# Nanobody side chains on a charged helical face of YhbY

A surface crowded with charges is awkward to bind, because each polar group that gives up water needs a partner in return. The site considered here, on the ribosome assembly RNA-binding protein YhbY from Gemmatimonadota, is largely helical and mixes arginines and carboxylates with exposed valines.

Target sequence: MTTSPTTGKERAQLRAEANRLTATVHVGHQGADDSAVRSLDDVLRTQELVKVSLSKNAETNPKELARQLAVSTRSEVVQVIGRTATFYRHNPKLKRKDGVRPRV

Starting nanobody: EVQLVESGGGLVQAGGSLRLSCAASGFTISDANSTWYRQAPGKEREWVAAINDAGAAAYADSVKGRFTISRDNSKNTVYLQMNSLKPEDTAVYYCNVFKIASDGRTLGYWGQGTQVTVSS

Here is the predicted structure of the unmutated complex.
């Protein structure tokens, strides 16, 4: 299944919203294993925008790890800052007023 | 019972090619996320390439342009075509598969690995 790409304006809005998020998923030193993918997918089912903390002990650098997780969860990387990464996945089953902003 | 069997490894000279296979039984590959990892002696396991159920693929920078991940749903098998091999590619290669299940359960499985040795 595919979704329409986000626009540059939409991505800027997502990055602004990401700055307000607290990381709710933690990825351990083993990186993008099935446990990490499961955890991220679970949250993405109820929230379109999810911030993830990445273990300082993971060998894979944060940008590469984020790319691995995005492919594995069918999501987009919104930004990577330090040891955090924020992911967006559209969920048409979620109720929201404006259609493009994540809701909880 | 789920089984993943990697094959296609071996000894090859630098510049050569190998195709690794990960054949699954008891598990359907076509709706799963499949990843190849590798681990050289004394090093941590390294993510190499992945393909998701939608067919989107990603590669580690060290292998882009040389390796291609693919799958054949009719054979329930994931492949890693490795071209222009270098001694640095020497490692045990592991297949990992998992699904994002509709009931919230995600199951992941690992193969036992296949050795790739690239001689200079």
């Amino acid at each position: 299944m595919t979704t329409s790409p986000t626009t540059g304006k939409e991505r800027a809005q997502l990055r602004a919203e990401a700055n307000r998020l607290t990381a709710t998923v933690h990825v351990g030193h083993q990186g993008a294993d099935d446990s990490a993918v499961r955890s991220l997918d679970d949250v993405l089912r109820t929230q379109e925008l999810v911030k993830v903390s990445l273990s300082k002990n993971a060998e894979t650098n944060p940008k590469e790890l984020a790319r691995q997780l995005a492919v594995s969860t069918r999501s987009e990387v919104v930004q990577v800052i330090g040891r955090t990464a924020t992911f967006y996945r559209h969920n048409p089953k979620l109720k929201r007023k404006d259609g493009v902003r994540p809701r909880v | 019972e789920v089984q993943l069997v990697e094959s296609g490894g071996g000894l090859v000279q630098a510049g050569g090619s190998l195709r690794l296979s990960c054949a699954a039984s008891g598990f359907t590959i076509s709706d799963a996320n499949s990843t190849w990892y590798r681990q050289a002696p004394g090093k941590e396991r390294e993510w190499v390439a992945a393909i998701n159920d939608a067919g989107a693929a990603a590669y580690a920078d060290s292998v882009k342009g040389r390796f291609t991940i693919s799958r054949d749903n009719s054979k329930n098998t994931v492949y890693l075509q490795m071209n222009s091999l270098k001694p640095e590619d020497t490692a045990v290669y592991y297949c990992n598969v998992f699904k994002i299940a509709s009931d919230g359960r995600t199951l992941g499985y690992w193969g036992q690995g296949t050795q790739v040795t690239v001689s200079s």

All structures and outcomes below are computed predictions, plausible but untested by experiment. Numbering is sequential along each chain, without an antibody scheme. Each candidate is built on and compared with the template, the best design so far, and replaced residues always belong to the binder.

## CDR2 and CDR3 against the target helices

The first candidate carries aspartate in place of Ala58, proline in place of Tyr59 and glycine in place of Ser102. Predicted binding is much weaker. In the template, Ala58 rests on target Val71, while Tyr59 and Ser102 graze target Arg67 and Arg45. The candidate has no reliable pose, but a charge beside valine and a proline within a strand are both plausible liabilities.

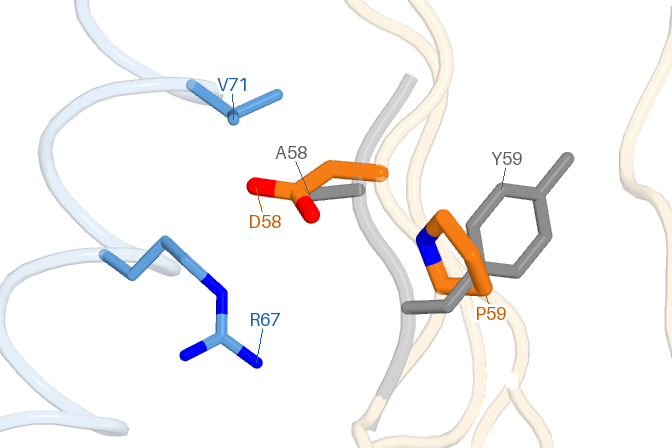
Aspartate in place of Ala58 and proline in place of Tyr59, overlaid near target Arg67 and Val71, with old side chains gray, new ones orange and target residues blue. Throughout, dashed lines are the polar contacts of just the one model drawn; the text counts only contacts that most of the models share.

Leucine in place of Ala54, threonine in place of Ala57 and aspartate in place of Ser102 are together predicted to be harmless, without gain. Leu54 settles against target Arg74 and Thr57 brushes target Val71. Position 102 loses its faint contact and binder Phe98 leaves target Asp34, perhaps offsetting the additions. The template stays.

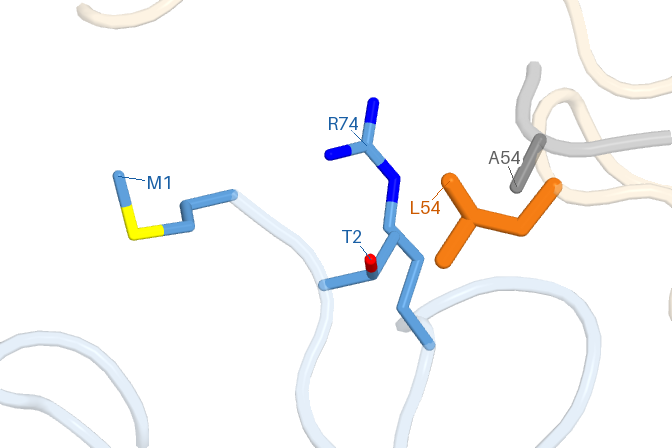
Leucine in place of Ala54, with target Met1, Thr2 and Arg74.

Serine in place of Gly104, valine in place of Thr106 and tyrosine in place of Leu107 give a large predicted loss. Thr106 ordinarily lies against target Arg38, Gly104 skims target Asp42 and Arg45, and Leu107 has no steady partner. The candidate cannot be placed confidently; CDR3 may need glycine's flexibility or threonine's hydroxyl.

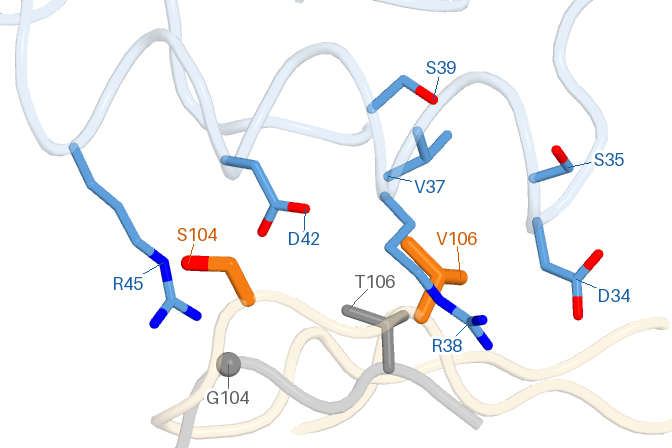
Valine in place of Thr106 and serine in place of Gly104, overlaid near target Arg38, Asp42 and Arg45.

With arginine in place of Tyr59, valine in place of Ile100 and leucine in place of Gly108, the candidate is inferior by the score. Its pose is uncertain. Valine shortens a side chain that meets target Asp41, arginine may repel target Arg67, and leucine offers nearby target Asp34 no polar partner.

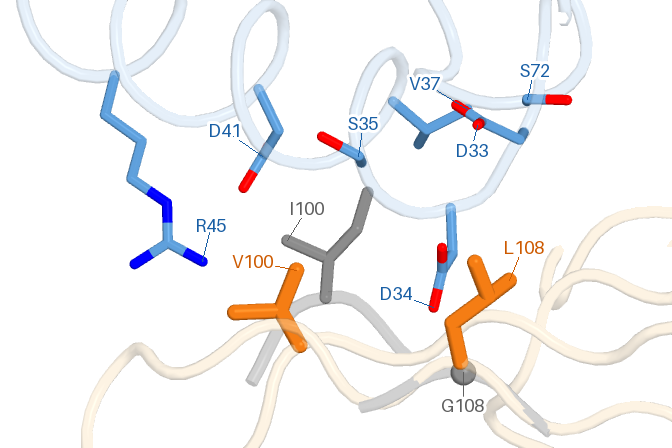
Valine in place of Ile100 and leucine in place of Gly108, overlaid near target Asp34, Val37 and Asp41.

## Around target Val71, Ser72 and Arg74

Serine in place of Asn52, leucine in place of Ala56 and proline in place of Gly108 are predicted to be very harmful. Asn52 lies against target Val71 and hydrogen-bonds to its backbone, whereas the other positions make only glancing contact. No dependable pose emerges. Serine may be too short for that bond, although proline could also distort CDR3.

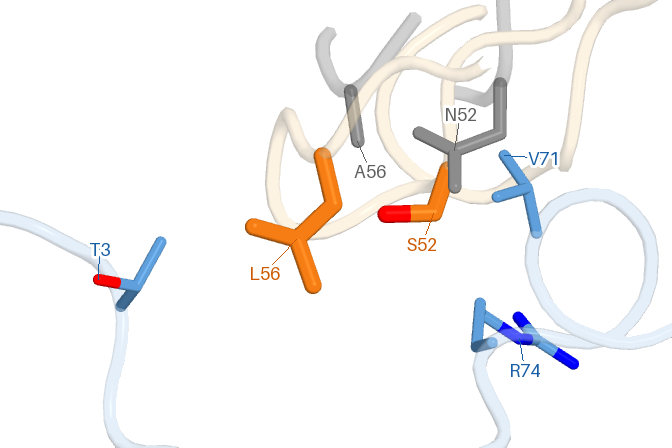
Serine in place of Asn52 and leucine in place of Ala56, with target Val71 and Arg74.

Predicted binding is weaker with valine in place of Ala58, glutamine in place of Ala101 and tryptophan in place of Thr106. The original residues sit against target Val71, near Arg45 and against Arg38, respectively. Every replacement adds bulk, so crowding is plausible, but the new contacts are unresolved.

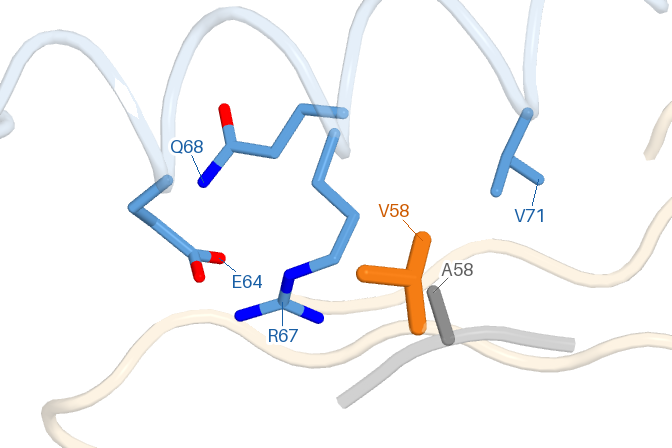
Valine in place of Ala58, with target Arg67, Gln68 and Val71.

Aspartate in place of Asn33, methionine in place of Tyr59 and valine in place of Thr106 make a candidate far inferior by the score. Asn33 hydrogen-bonds to the backbone of target Ser72, and aspartate, lacking a donor, would suit a backbone carbonyl poorly. With no trustworthy pose, the hydroxyl lost beside target Arg38 is equally suspect.

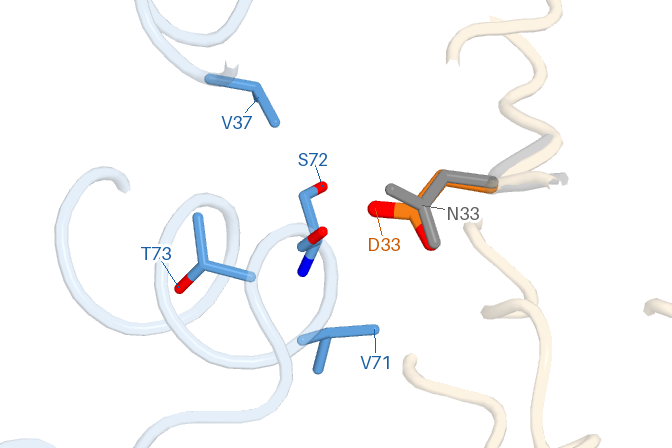
Aspartate in place of Asn33, overlaid near target Val71 and Ser72.

Glutamine in place of Asp53, with tyrosine in place of both Gly104 and Thr106, leaves predicted binding much weaker. Neutral glutamine cannot reproduce the salt bridge from Asp53 to target Arg74, and the rings may crowd target Arg38 and Arg45. The binder's position is too uncertain to separate these explanations.

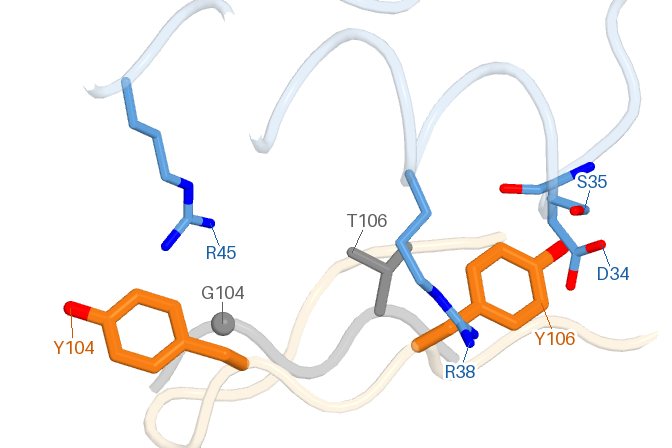
Tyrosine in place of Gly104 and Thr106, overlaid near target Arg38 and Arg45.

## The helix from target Asp34 to Arg45, and its neighbors

Asparagine in place of Ala56, tyrosine in place of Ala101 and serine in place of Gly108 yield a predicted gain. Positions 56 and 101 still only brush target Val71 and Arg45, but Ser108 hydrogen-bonds to target Asp34, which glycine merely approaches. A small hydroxyl suits a carboxylate and may explain the gain, although its effect is not isolated. This candidate becomes the template.

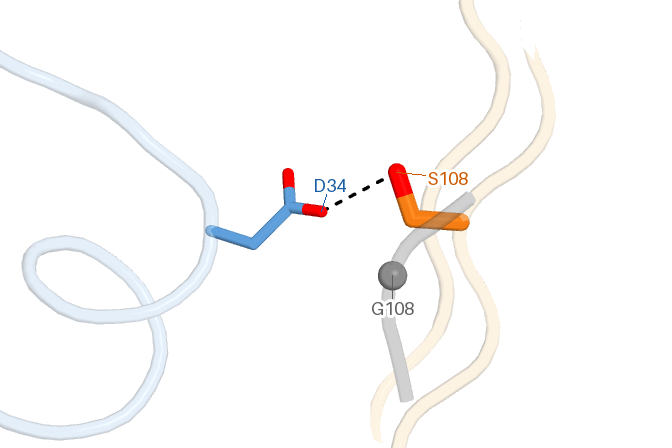
Serine in place of Gly108, with target Asp34.

Leucine in place of Ile100, alanine in place of Tyr101 and glycine in place of Ser108 bring a large predicted loss. Glycine removes the hydroxyl that reaches target Asp34, and leucine's different branching may spoil the fit of Ile100 against target Val37 and Asp41. No reliable pose supports either inference.

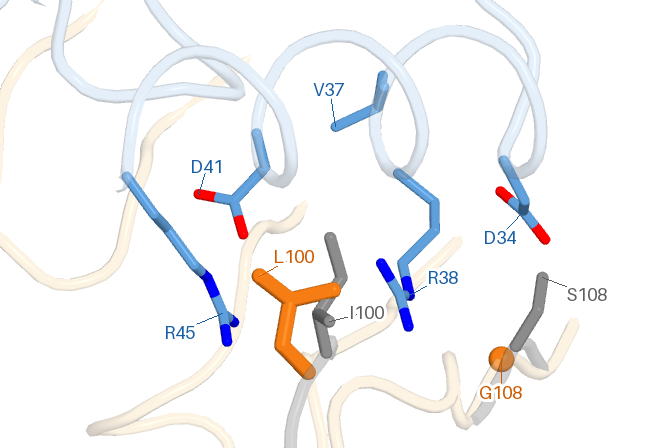
Leucine in place of Ile100 and glycine in place of Ser108, overlaid near target Asp34, Val37 and Asp41.

A candidate with tyrosine in place of Asp53, threonine in place of Ser102 and serine in place of Thr106 is far inferior by the score. Its placement is unresolved. The charge pairing with target Arg74 is again removed, and serine lacks a methyl group that may help Thr106 rest on target Arg38.

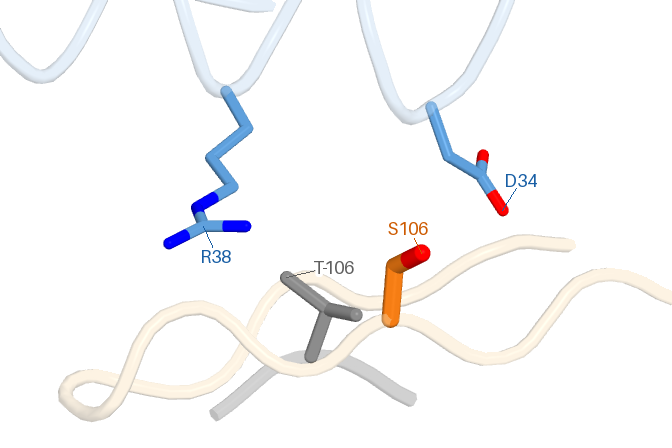
Serine in place of Thr106, with target Asp34 and Arg38.

Glycine in place of Asp31, valine in place of Asn33 and aspartate in place of Ser102 make predicted binding stronger. Position 31 has no steady contact before or after. Val33 stays against target Ser72 without asparagine's hydrogen bond, suggesting that bond is dispensable. Asp102 gains a backbone hydrogen bond to target Arg45, yet the same replacement makes no steady contact in the second candidate, so context seems to matter. All three replacements enter the template.

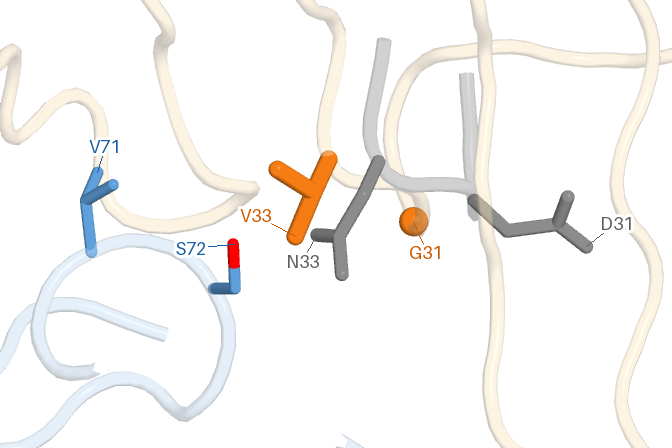
Valine in place of Asn33 and glycine in place of Asp31, with target Val71 and Ser72.

## CDR2 beside target Arg67, Val71 and Arg74

Tyrosine in place of Asn52, proline in place of Asp53 and asparagine in place of Ser108 are predicted to be very harmful. They alter the groups that hydrogen-bond to target Val71 and Asp34 and remove the salt bridge to target Arg74. Disturbing these together may explain why no convincing pose remains.

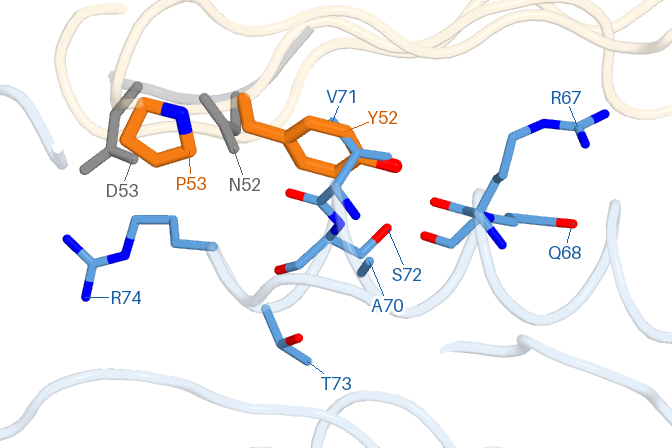
Tyrosine in place of Asn52 and proline in place of Asp53, overlaid near target Val71 and Arg74.

With histidine in place of Asn52, phenylalanine in place of Ala57 and valine in place of Ile100, predicted binding is much weaker. The binder sits differently: His52 only grazes target Val71 and Ser72, without the backbone bond, and Phe57 finds no steady partner. Position 100 moves from target Val37, Arg38 and Asp41 to Arg67, Ala70 and Val71, suggesting that the original residues help set the orientation.

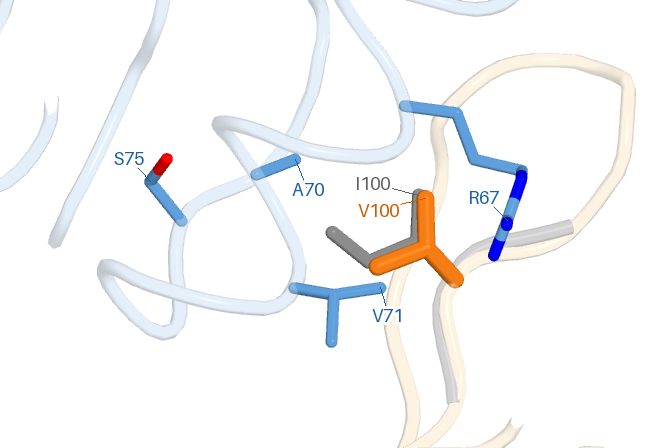
Valine in place of Ile100, overlaid near target Arg67, Ala70 and Val71.

Tryptophan in place of Ala32, leucine in place of Ala54 and phenylalanine in place of Tyr101 leave the candidate about level by the score. Trp32 has no steady contact, and Phe101 keeps the backbone bond to target Arg45. Leu54 gains packing against target Arg74 as binder Asp53 loses it; binder Ala58 also leaves target Val71, and binder Ser108 loses its bond to target Asp34. The exchanges may cancel, and the template stays.

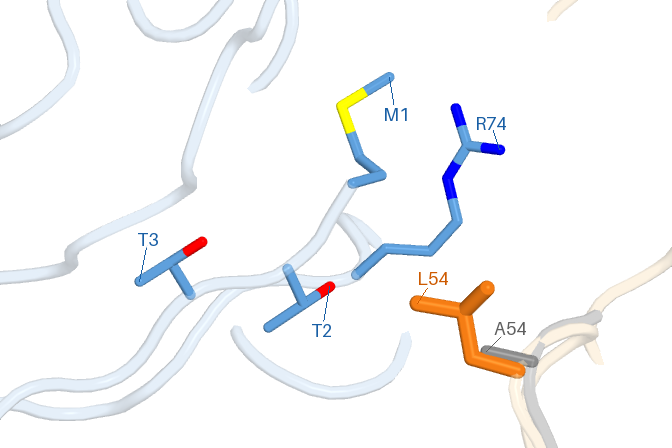
Leucine in place of Ala54, with target Met1, Thr2, Thr3 and Arg74.

Serine in place of both Asn52 and Ala58, with glycine in place of Asn56, produces a large predicted loss. In an altered pose, Ser52 lacks the backbone bond to target Val71 and, like Gly56, only skims that residue. Ser58 keeps contact with target Val71 but loses Arg67. Serine again appears too short at position 52.

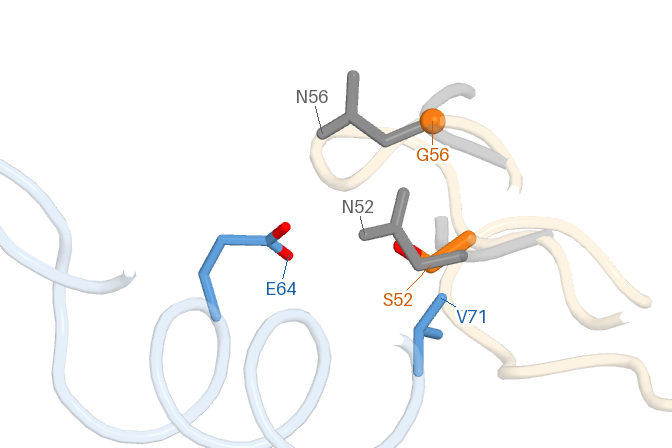
Serine in place of Asn52 and glycine in place of Asn56, overlaid near target Glu64 and Val71.

Aspartate in place of both Asn52 and Tyr59, with tyrosine in place of Gly104, is far inferior by the score. In the template, Tyr59 and Gly104 make backbone hydrogen bonds to target Arg67 and Arg38. The new pose is uncertain, but aspartate cannot donate to target Val71 as asparagine presumably does, and tyrosine may strain CDR3.

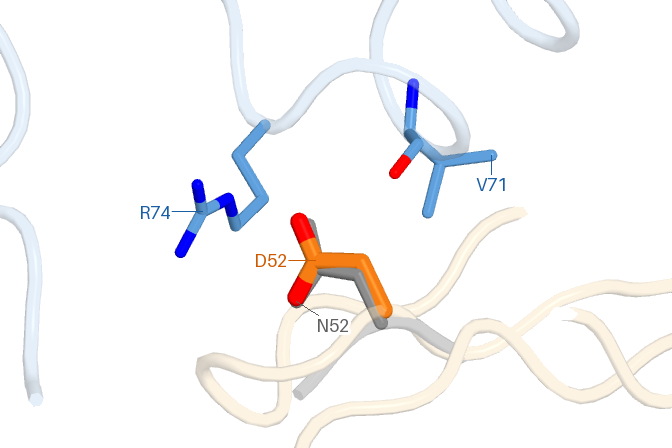
Aspartate in place of Asn52, overlaid near target Val71 and Arg74.

## The whole interface

The best design is the twelfth candidate, which differs from the start at Gly31, Val33, Asn56, Tyr101, Asp102 and Ser108. It is far superior to the start by the score, and its predicted interface is moderately confident.

Final nanobody: EVQLVESGGGLVQAGGSLRLSCAASGFTISGAVSTWYRQAPGKEREWVAAINDAGNAAYADSVKGRFTISRDNSKNTVYLQMNSLKPEDTAVYYCNVFKIYDDGRTLSYWGQGTQVTVSS

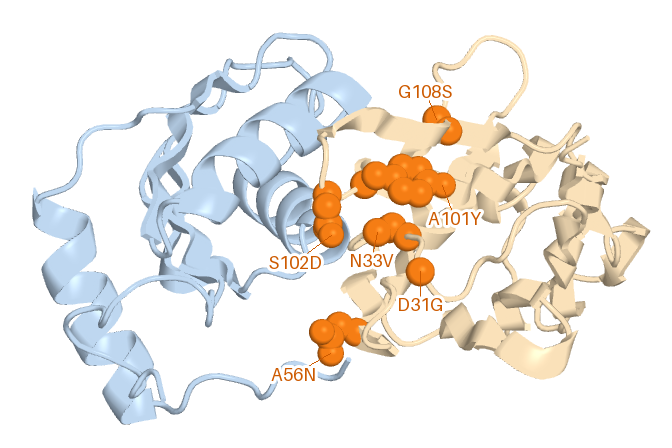
The final complex, with the target pale blue, the binder pale orange and side chains that differ from the start as orange spheres.

In CDR2, the predictions favor an amide at binder position 52 for the backbone of target Val71, a carboxylate at 53 for target Arg74, and a small nonpolar residue at 58. Binder Val33 suffices against target Ser72. In the binder's unvaried framework, Trp47 covers target Glu64 and Gln68, and Asp61 pairs with target Arg67.

In CDR3, they favor Phe98 and Ile100 around target Val37, a small hydroxyl at 108 for target Asp34, and a loop whose backbone reaches target Arg38 and Arg45. Every candidate that replaces binder Asn52, Asp53, Ala58, Tyr59, Ile100, Gly104 or Thr106 shows a predicted loss, although grouped replacements prevent individual blame. The predictions therefore favor leaving these residues alone, even where a substitute looks conservative, and offer no support for extra bulk at positions 32 and 54.